User: What surface does this minibinder cover on its target, a DUF4180 domain-containing protein from Pandoraea?

Target: MPQALNPRDEIIAIDNVPLLVWNAPANAIAREADVNELLAAAWENDVTWVAVHTDVLHDDFYRLETGLAGAMLQKLVNYGVKLAVIGDITPWLARSEAFSAFVREANRGRTTAFTTTLEALKRHATKNL

Starting binder: SREVEEMKARLARIIAAVLALLKAHPGMPPEDLQKLIEEIEALLEEVKKLRNQRAINMAMFILDMLRKRKSDQERREAGEDPPPPQ

Predicted structure:
Amino acid sequence: MPQALNPRDEIIAIDNVPLLVWNAPANAIAREADVNELLAAAWENDVTWVAVHTDVLHDDFYRLETGLAGAMLQKLVNYGVKLAVIGDITPWLARSEAFSAFVREANRGRTTAFTTTLEALKRHATKNL
Amino acid sequence: SREVEEMKARLARIIAAVLALLKAHPGMPPEDLQKLIEEIEALLEEVKKLRNQRAINMAMFILDMLRKRKSDQERREAGEDPPPPQ
């Protein structure tokens, strides 16, 4: 795989599709405008899929009533970039039926995946990609 | 194609430059932003000829960033409270 341009980041292959692991700091995406940096990273590295660990997204992402998740994901769809969220989201699933339903629907689709690990993402991609 | 790959590389460099420019010049006047918008609009017409959706998305992203910033600056100059900084 080509090396990511930012040495903080990593490019991996999942079923021969290149994916950028975007290792931004915790809470790097707290507002809709912060998605611009993620989009730029995807294009700079010539990938369609970007993976972030759960702590890169501010808590507001996991609280659907804030609108951050909707705004971010719509923007990604508009510009043709797909998102994988990697890590344990159990606390947010346990506290919100709306978020649980949102995650189930996202994982049935083709633009956003929530998985616990990158290895789990590989299994998800095989079934759904 | 080689032509598409060269344009994508060019657009990626422009995206990086625009992000850096907007960060370095948070008060850039709307008229300067408009000049940049017009340059990117002309580029978008060239990009469309390549019929590559990814390149079109990249050019549209540059335009959307510049247009958003111009709108924010126009509100600031009109005395409205702007949204919180990025």
């Amino acid at each position: 795989m080509p090396q990511a341009l930012n040495p903080r980041d990593e490019i991996i292959a999942i079923d021969n599709v290149p994916l950028l692991v975007w290792n931004a700091p915790a809470n790097a995406i707290a507002r809709e405008a912060d998605v611009n940096e993620l989009l730029a990273a995807a294009w700079e590295n010539d990938v369609t899929w970007v993976a972030v660990h759960t702590d890169v997204l501010h808590d507001d992402f996991y609280r659907l009533e804030t609108g951050l998740a909707g705004a971010m994901l719509q923007k990604l769809v508009n510009y043709g970039v797909k998102l994988a969220v990697i890590g344990d989201i159990t606390p947010w699933l346990a506290r919100s039926e709306a978020f649980s339903a949102f995650v189930r629907e996202a994982n049935r689709g083709r633009t956003t995946a929530f998985t616990t690990t990158l290895e789990a993402l590989k299994r998800h991609a095989t079934k759904n990609l | 194609s080689r032509e598409v790959e060269e344009m994508k590389a060019r657009l990626a460099r422009i995206i990086a430059a625009v992000l850096a420019l907007l960060k370095a010049h948070p008060g850039m006047p709307p008229e300067d932003l408009q000049k940049l918008i017009e340059e990117i609009e002309a580029l978008l017409e060239e990009v469309k000829k390549l019929r590559n959706q990814r390149a079109i998305n990249m050019a549209m992203f540059i335009l959307d960033m510049l247009r958003k910033r111009k709108s924010d600056q126009e509100r600031r100059e009109a005395g409205e409270d702007p949204p919180p900084p990025q």

Advisor: It covers a mostly helical patch where the target's Leu39, Ala40, Trp43 and Tyr79 offer nonpolar surface, with acidic Asp46 on an adjoining loop. The binder's first and third helices lie against it. All structures and binding effects here are computed, not measured.

User: Taking the start as the baseline, can you tell me whether the binder mutations F61Q/M65L/P85E damage the interface?

Advisor: Yes, binding likely suffers greatly. In the baseline, the binder's Phe61 rests against target Asn36, Leu39, Trp43 and Tyr79, its Met65 meets Asn36, and its Pro85 grazes target Arg31. The mutant has no reliable pose. Trading a well-packed ring for a polar amide is a plausible cause.

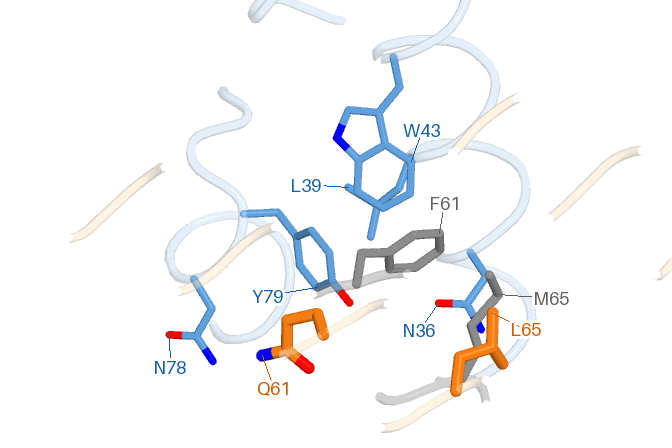
F61Q/M65L near target Asn36, Leu39, Trp43 and Tyr79, with old side chains gray, new ones orange and target residues blue. Here and below, any dashes link polar atoms that lie close in one sampled model; the text follows the consensus of the predictions, so the two can differ.

User: How would you characterise the impact of A12S/I15S/R54M/M65Y on the bound state?

Advisor: It is predicted to be strongly destabilised. Binder Ile15 normally sits on target Ala40 and Trp43, while binder Arg54 lies against Trp43 and forms a salt bridge with Asp46. The mutant cannot be placed with confidence, perhaps because serine offers little packing and methionine has no charge.

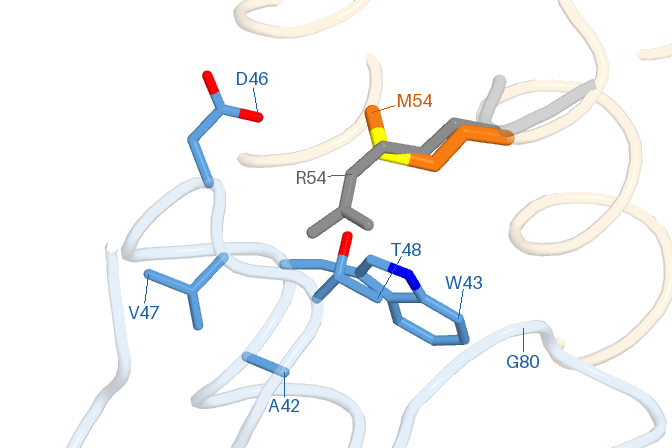
R54M laid onto the baseline pose, near target Trp43, Asp46 and Val47.

User: Tell me whether R54I/F61M/P84Y affects binding.

Advisor: It seems to: predicted binding weakens sharply, and no dependable pose emerges. Binder Pro84 has no steady contact to lose, so suspicion falls on the third helix, which gives up both the charge facing target Asp46 and the ring against Trp43 and Tyr79.

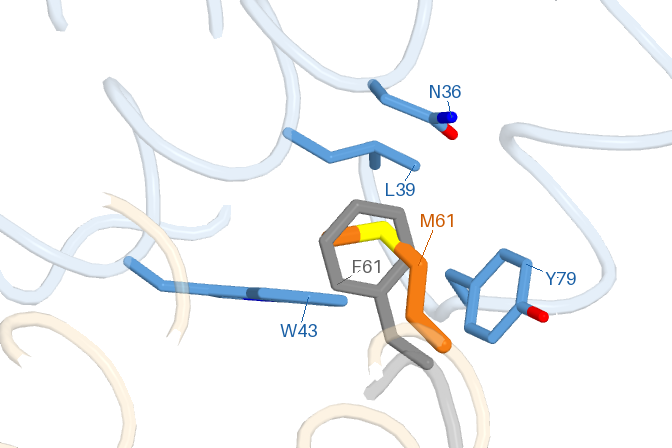
F61M beside target Asn36, Leu39, Trp43 and Tyr79.

User: Does I40A/L63A damage the interface?

Advisor: No, binding is predicted to benefit greatly, and this mutant becomes the baseline. Binder positions 40 and 63, in the second and third helices, make no steady target contact before or after. Binder Arg54 even loses its hydrogen bond to the backbone of target Val47, so the contacts don't explain the gain.

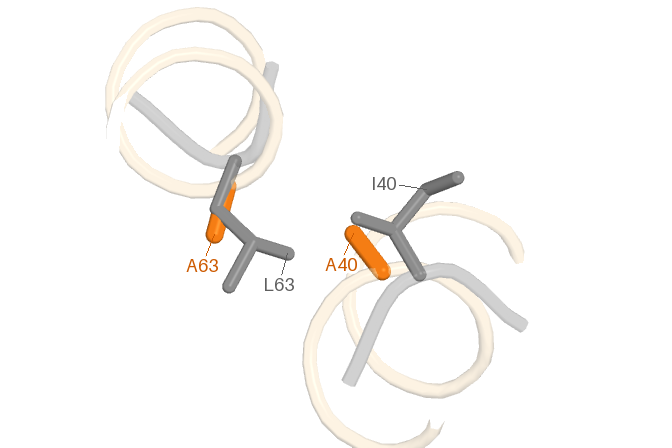
I40A/L63A, with no target residue close enough to draw.

User: What does A40I/L44F/M60R do to the bound state?

Advisor: It is predicted to be stabilised, so all three mutations carry forward. On the binder's third helix, Met60 only brushes target Tyr79. Arg60 lies against that ring and hydrogen-bonds to the side chain and backbone of target Asn78, a good use of arginine's long stem and polar tip. Binder Arg54 also gains packing on target Val47. Positions 40 and 44 stay off the interface, making Arg60 the likeliest contributor, though it isn't tested alone.

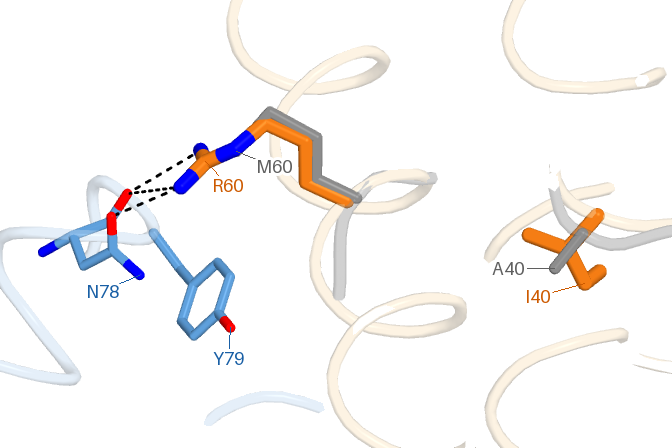
M60R/A40I, with target Asn78 and Tyr79.

User: Does E5I/K8I/I15S/N57Q affect how the binder binds?

Advisor: Apparently so: modelled binding is far weaker, with no trustworthy pose. In the baseline, binder Lys8 pairs with target Asp46, and binder Asn57 leans on target Tyr79 and hydrogen-bonds to its backbone. Glutamine may be too long for that bond, but the lost charge or the shrinking of binder Ile15 could matter as much.

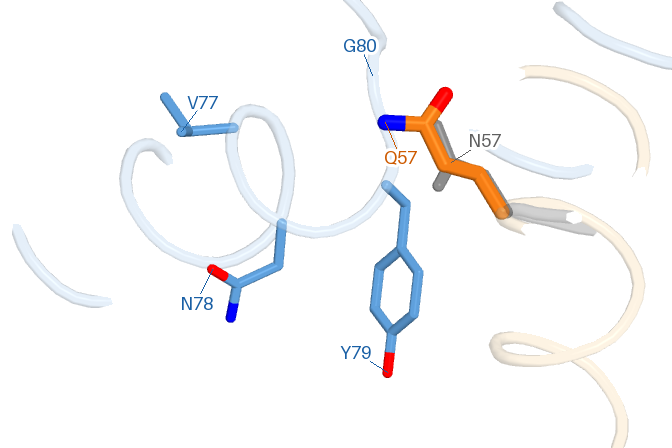
N57Q near target Asn78, Tyr79 and Gly80.

User: Would I15P/R54N/N57E/M58V harm the interface?

Advisor: Yes, binding is expected to suffer badly, and the mutant's placement is uncertain. The binder's Ile15, Arg54 and Met58 all normally touch target Trp43. Proline tends to disrupt helices, and the shorter asparagine and valine may fall short of that ring. Glutamate also cannot donate a hydrogen bond as binder Asn57 can.

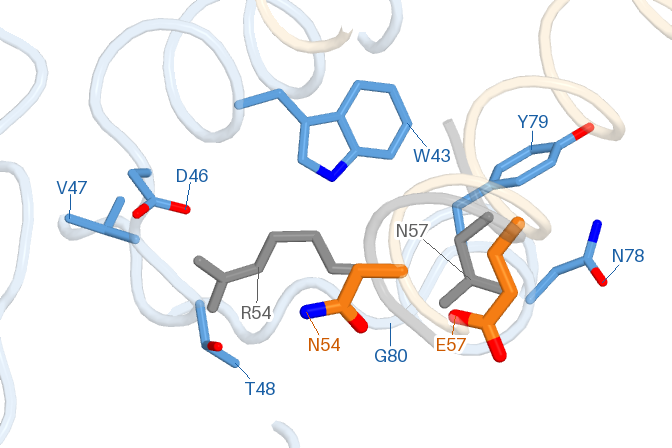
R54N/N57E laid onto the baseline pose, near target Trp43, Asp46 and Tyr79.

User: How does the bound state respond to K8L/I15L/L19Y/F61L?

Advisor: It is heavily destabilised in the prediction, with no convincing pose. Leucine keeps binder positions 15 and 61 hydrophobic, so shape may matter around target Trp43. However, the binder also gives up the charge of Lys8, and its Tyr19 may crowd target Asn36, Glu37 and Ala40, which Leu19 only skims.

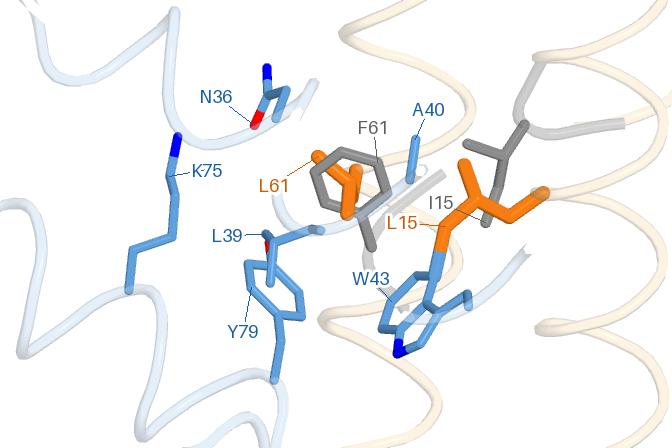
F61L/I15L beside target Leu39, Ala40, Trp43 and Tyr79.

User: Tell me whether V4E/E5R/A16S/R67K changes binding.

Advisor: It doesn't appear to: predicted binding is about the same, and the baseline stays. E5R removes a negative charge near target Asp46, and binder Ser16 adds a hydrogen bond to target Glu44. Binder positions 4 and 67 still lack steady contacts. Polar contacts compete with water, which may limit their value here.

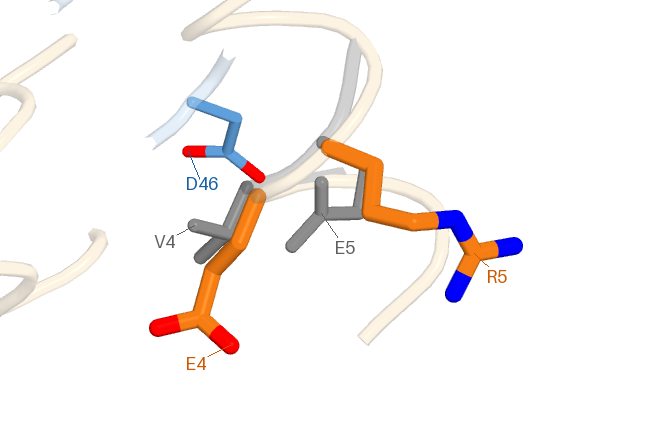
E5R/V4E, with target Asp46.

User: Can you tell me whether N57M/M58V/R60M/F61Q damages the interface?

Advisor: Yes, predicted binding suffers severely. The binder's Asn57, Arg60 and Phe61 all normally meet target Tyr79, and its Met58 meets Trp43. The mutant has no clear bound arrangement, plausibly because hydrogen-bonding side chains turn nonpolar while the aromatic one turns polar.

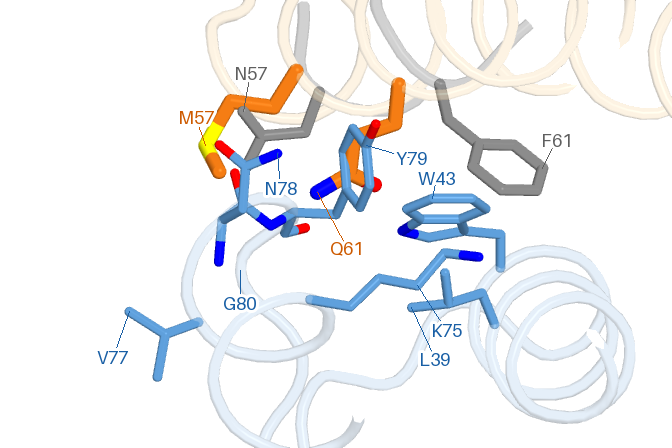
F61Q/N57M laid onto the baseline pose, near target Leu39, Trp43 and Tyr79.

User: How would you characterise the impact of E3A/E5R/K8H/A24E?

Advisor: The modelled bound state is about as stable as before, so the baseline stands. Binder His8 only grazes target Asp46, where Lys8 makes a salt bridge, and binder Arg54 slips off target Val47. The other new residues make no steady contact. The bridge may be dispensable, or removing the repulsion from binder Glu5 may offset its loss.

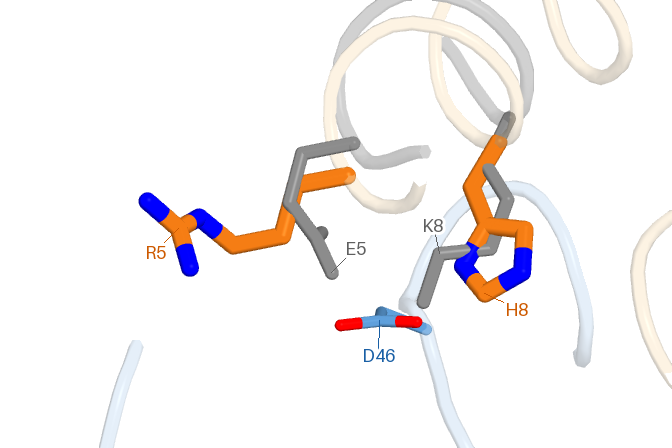
K8H/E5R, with target Asp46.

User: Does K8A/R60Q/F61M affect binding?

Advisor: It seems to: computed binding drops steeply, leaving no credible pose. Since the previous mutant tolerates losing the binder's Lys8 bridge, the likelier causes are the loss of its Arg60, at target Asn78 and Tyr79, and of its Phe61, whose flat ring methionine cannot reproduce.

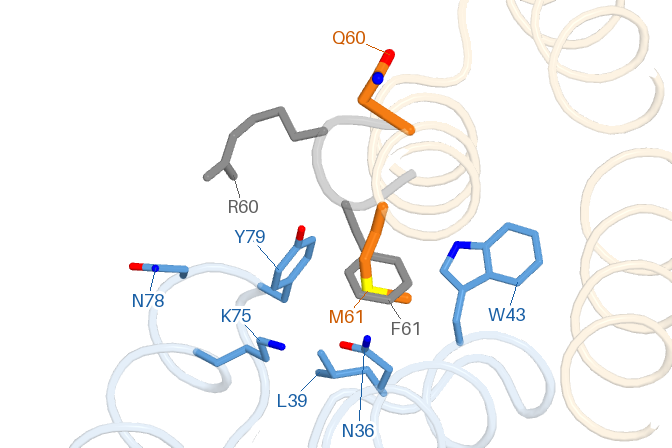
F61M/R60Q near target Trp43, Asn78 and Tyr79.

User: Is F44L/P82V damaging to the interface?

Advisor: No, binding is expected to hold, and the baseline is kept. Neither binder position 44, in the second helix, nor 82, in the tail, steadily touches the target with either side chain.

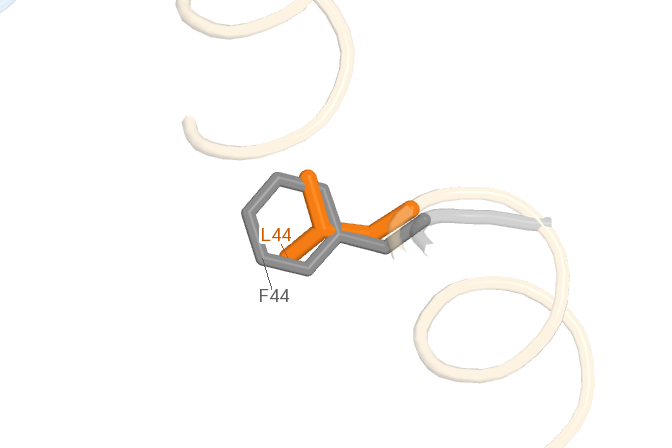
F44L, with no target residue close enough to draw.

User: What is the impact of E5D/M58R on the bound state?

Advisor: It is predicted to be destabilised. Binder Arg58 packs against target Trp43, as methionine does, and adds a salt bridge to Asp46. But binder Arg54 loses its hold on both, gaining packing on target Thr48 instead. Binder Asp5 makes no steady contact, so competition between the arginines is a reasonable reading: a new salt bridge can displace an existing one.

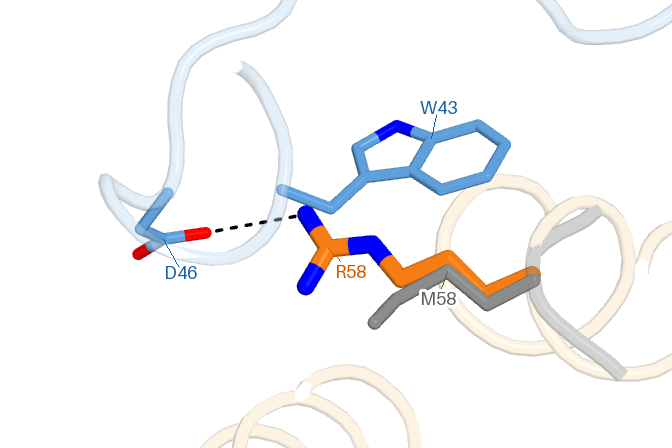
M58R beside target Trp43 and Asp46.

User: Tell me whether K8N/R60N affects binding.

Advisor: It seems to: predicted binding is much weaker. Binder Asn8 no longer reaches target Asp46, while binder Asn60 loses the hydrogen bonds to target Asn78 and scarcely meets Tyr79. The binder's Asp64 and Arg54 also lose packing, though its Ala12 gains some on target Trp43. Given the tolerated mutant containing K8H, the short side chain at 60 is the stronger suspect.

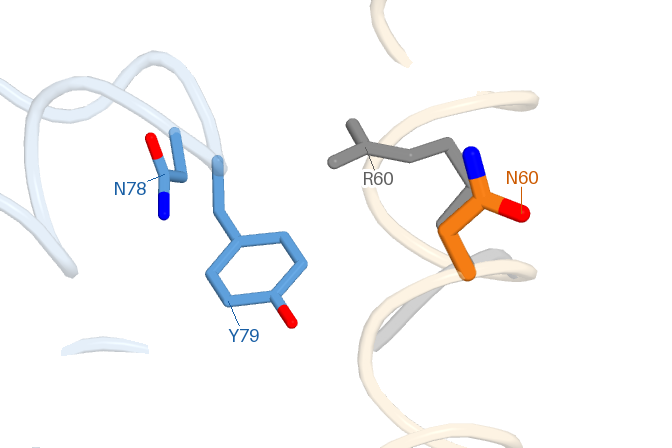
R60N beside target Asn78 and Tyr79.

User: Would V4I/I40A/F44L/P82V damage the interface?

Advisor: No, it is predicted to benefit binding, and it becomes the baseline. None of these positions steadily contacts the target before or after, but binder Gln86 now rests on target Arg31 and Ala33 and hydrogen-bonds to Asp34. F44L/P82V alone changes little, so V4I, I40A or the combination presumably acts indirectly, perhaps through the tail.

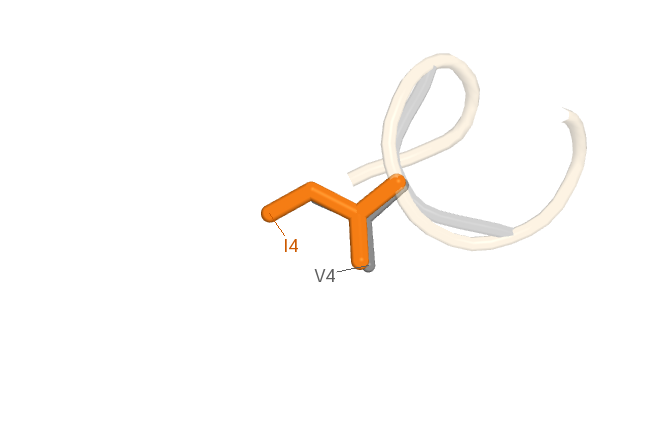
V4I, with no target residue close enough to draw.

User: Which design comes out best overall?

Advisor: That latest baseline, which is predicted to bind far better than the start, with a confidently modelled interface. It differs from the start by V4I/I40A/M60R/L63A/P82V.

Final binder: SREIEEMKARLARIIAAVLALLKAHPGMPPEDLQKLIEEAEALLEEVKKLRNQRAINMARFIADMLRKRKSDQERREAGEDVPPPQ

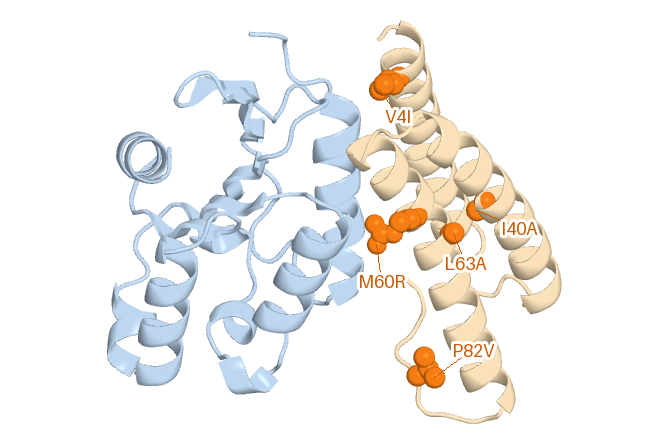
The whole final complex, with the target pale blue, the binder pale orange and side chains that differ from the start as orange spheres.

User: What does this target want from a binder?

Advisor: The predictions favor nonpolar packing around target Trp43 and Tyr79, supplied by the binder's aromatic Phe61 together with Ile15 and Met58. Around that core, they favor polar side chains with the right reach: binder Arg54 to target Asp46, binder Arg60 to target Asn78, and binder Asn57 and Asp64 to target Tyr79. Small alanines at binder positions 40 and 63 and a tail contact through Gln86 also accompany better predicted binding.

They disfavor shrinking the core side chains or making them polar, shortening either arginine, and placing a rival arginine at binder position 58. Charge changes near the binder's N-terminus seem to matter less. Because the mutations come in groups, each position's share remains an inference.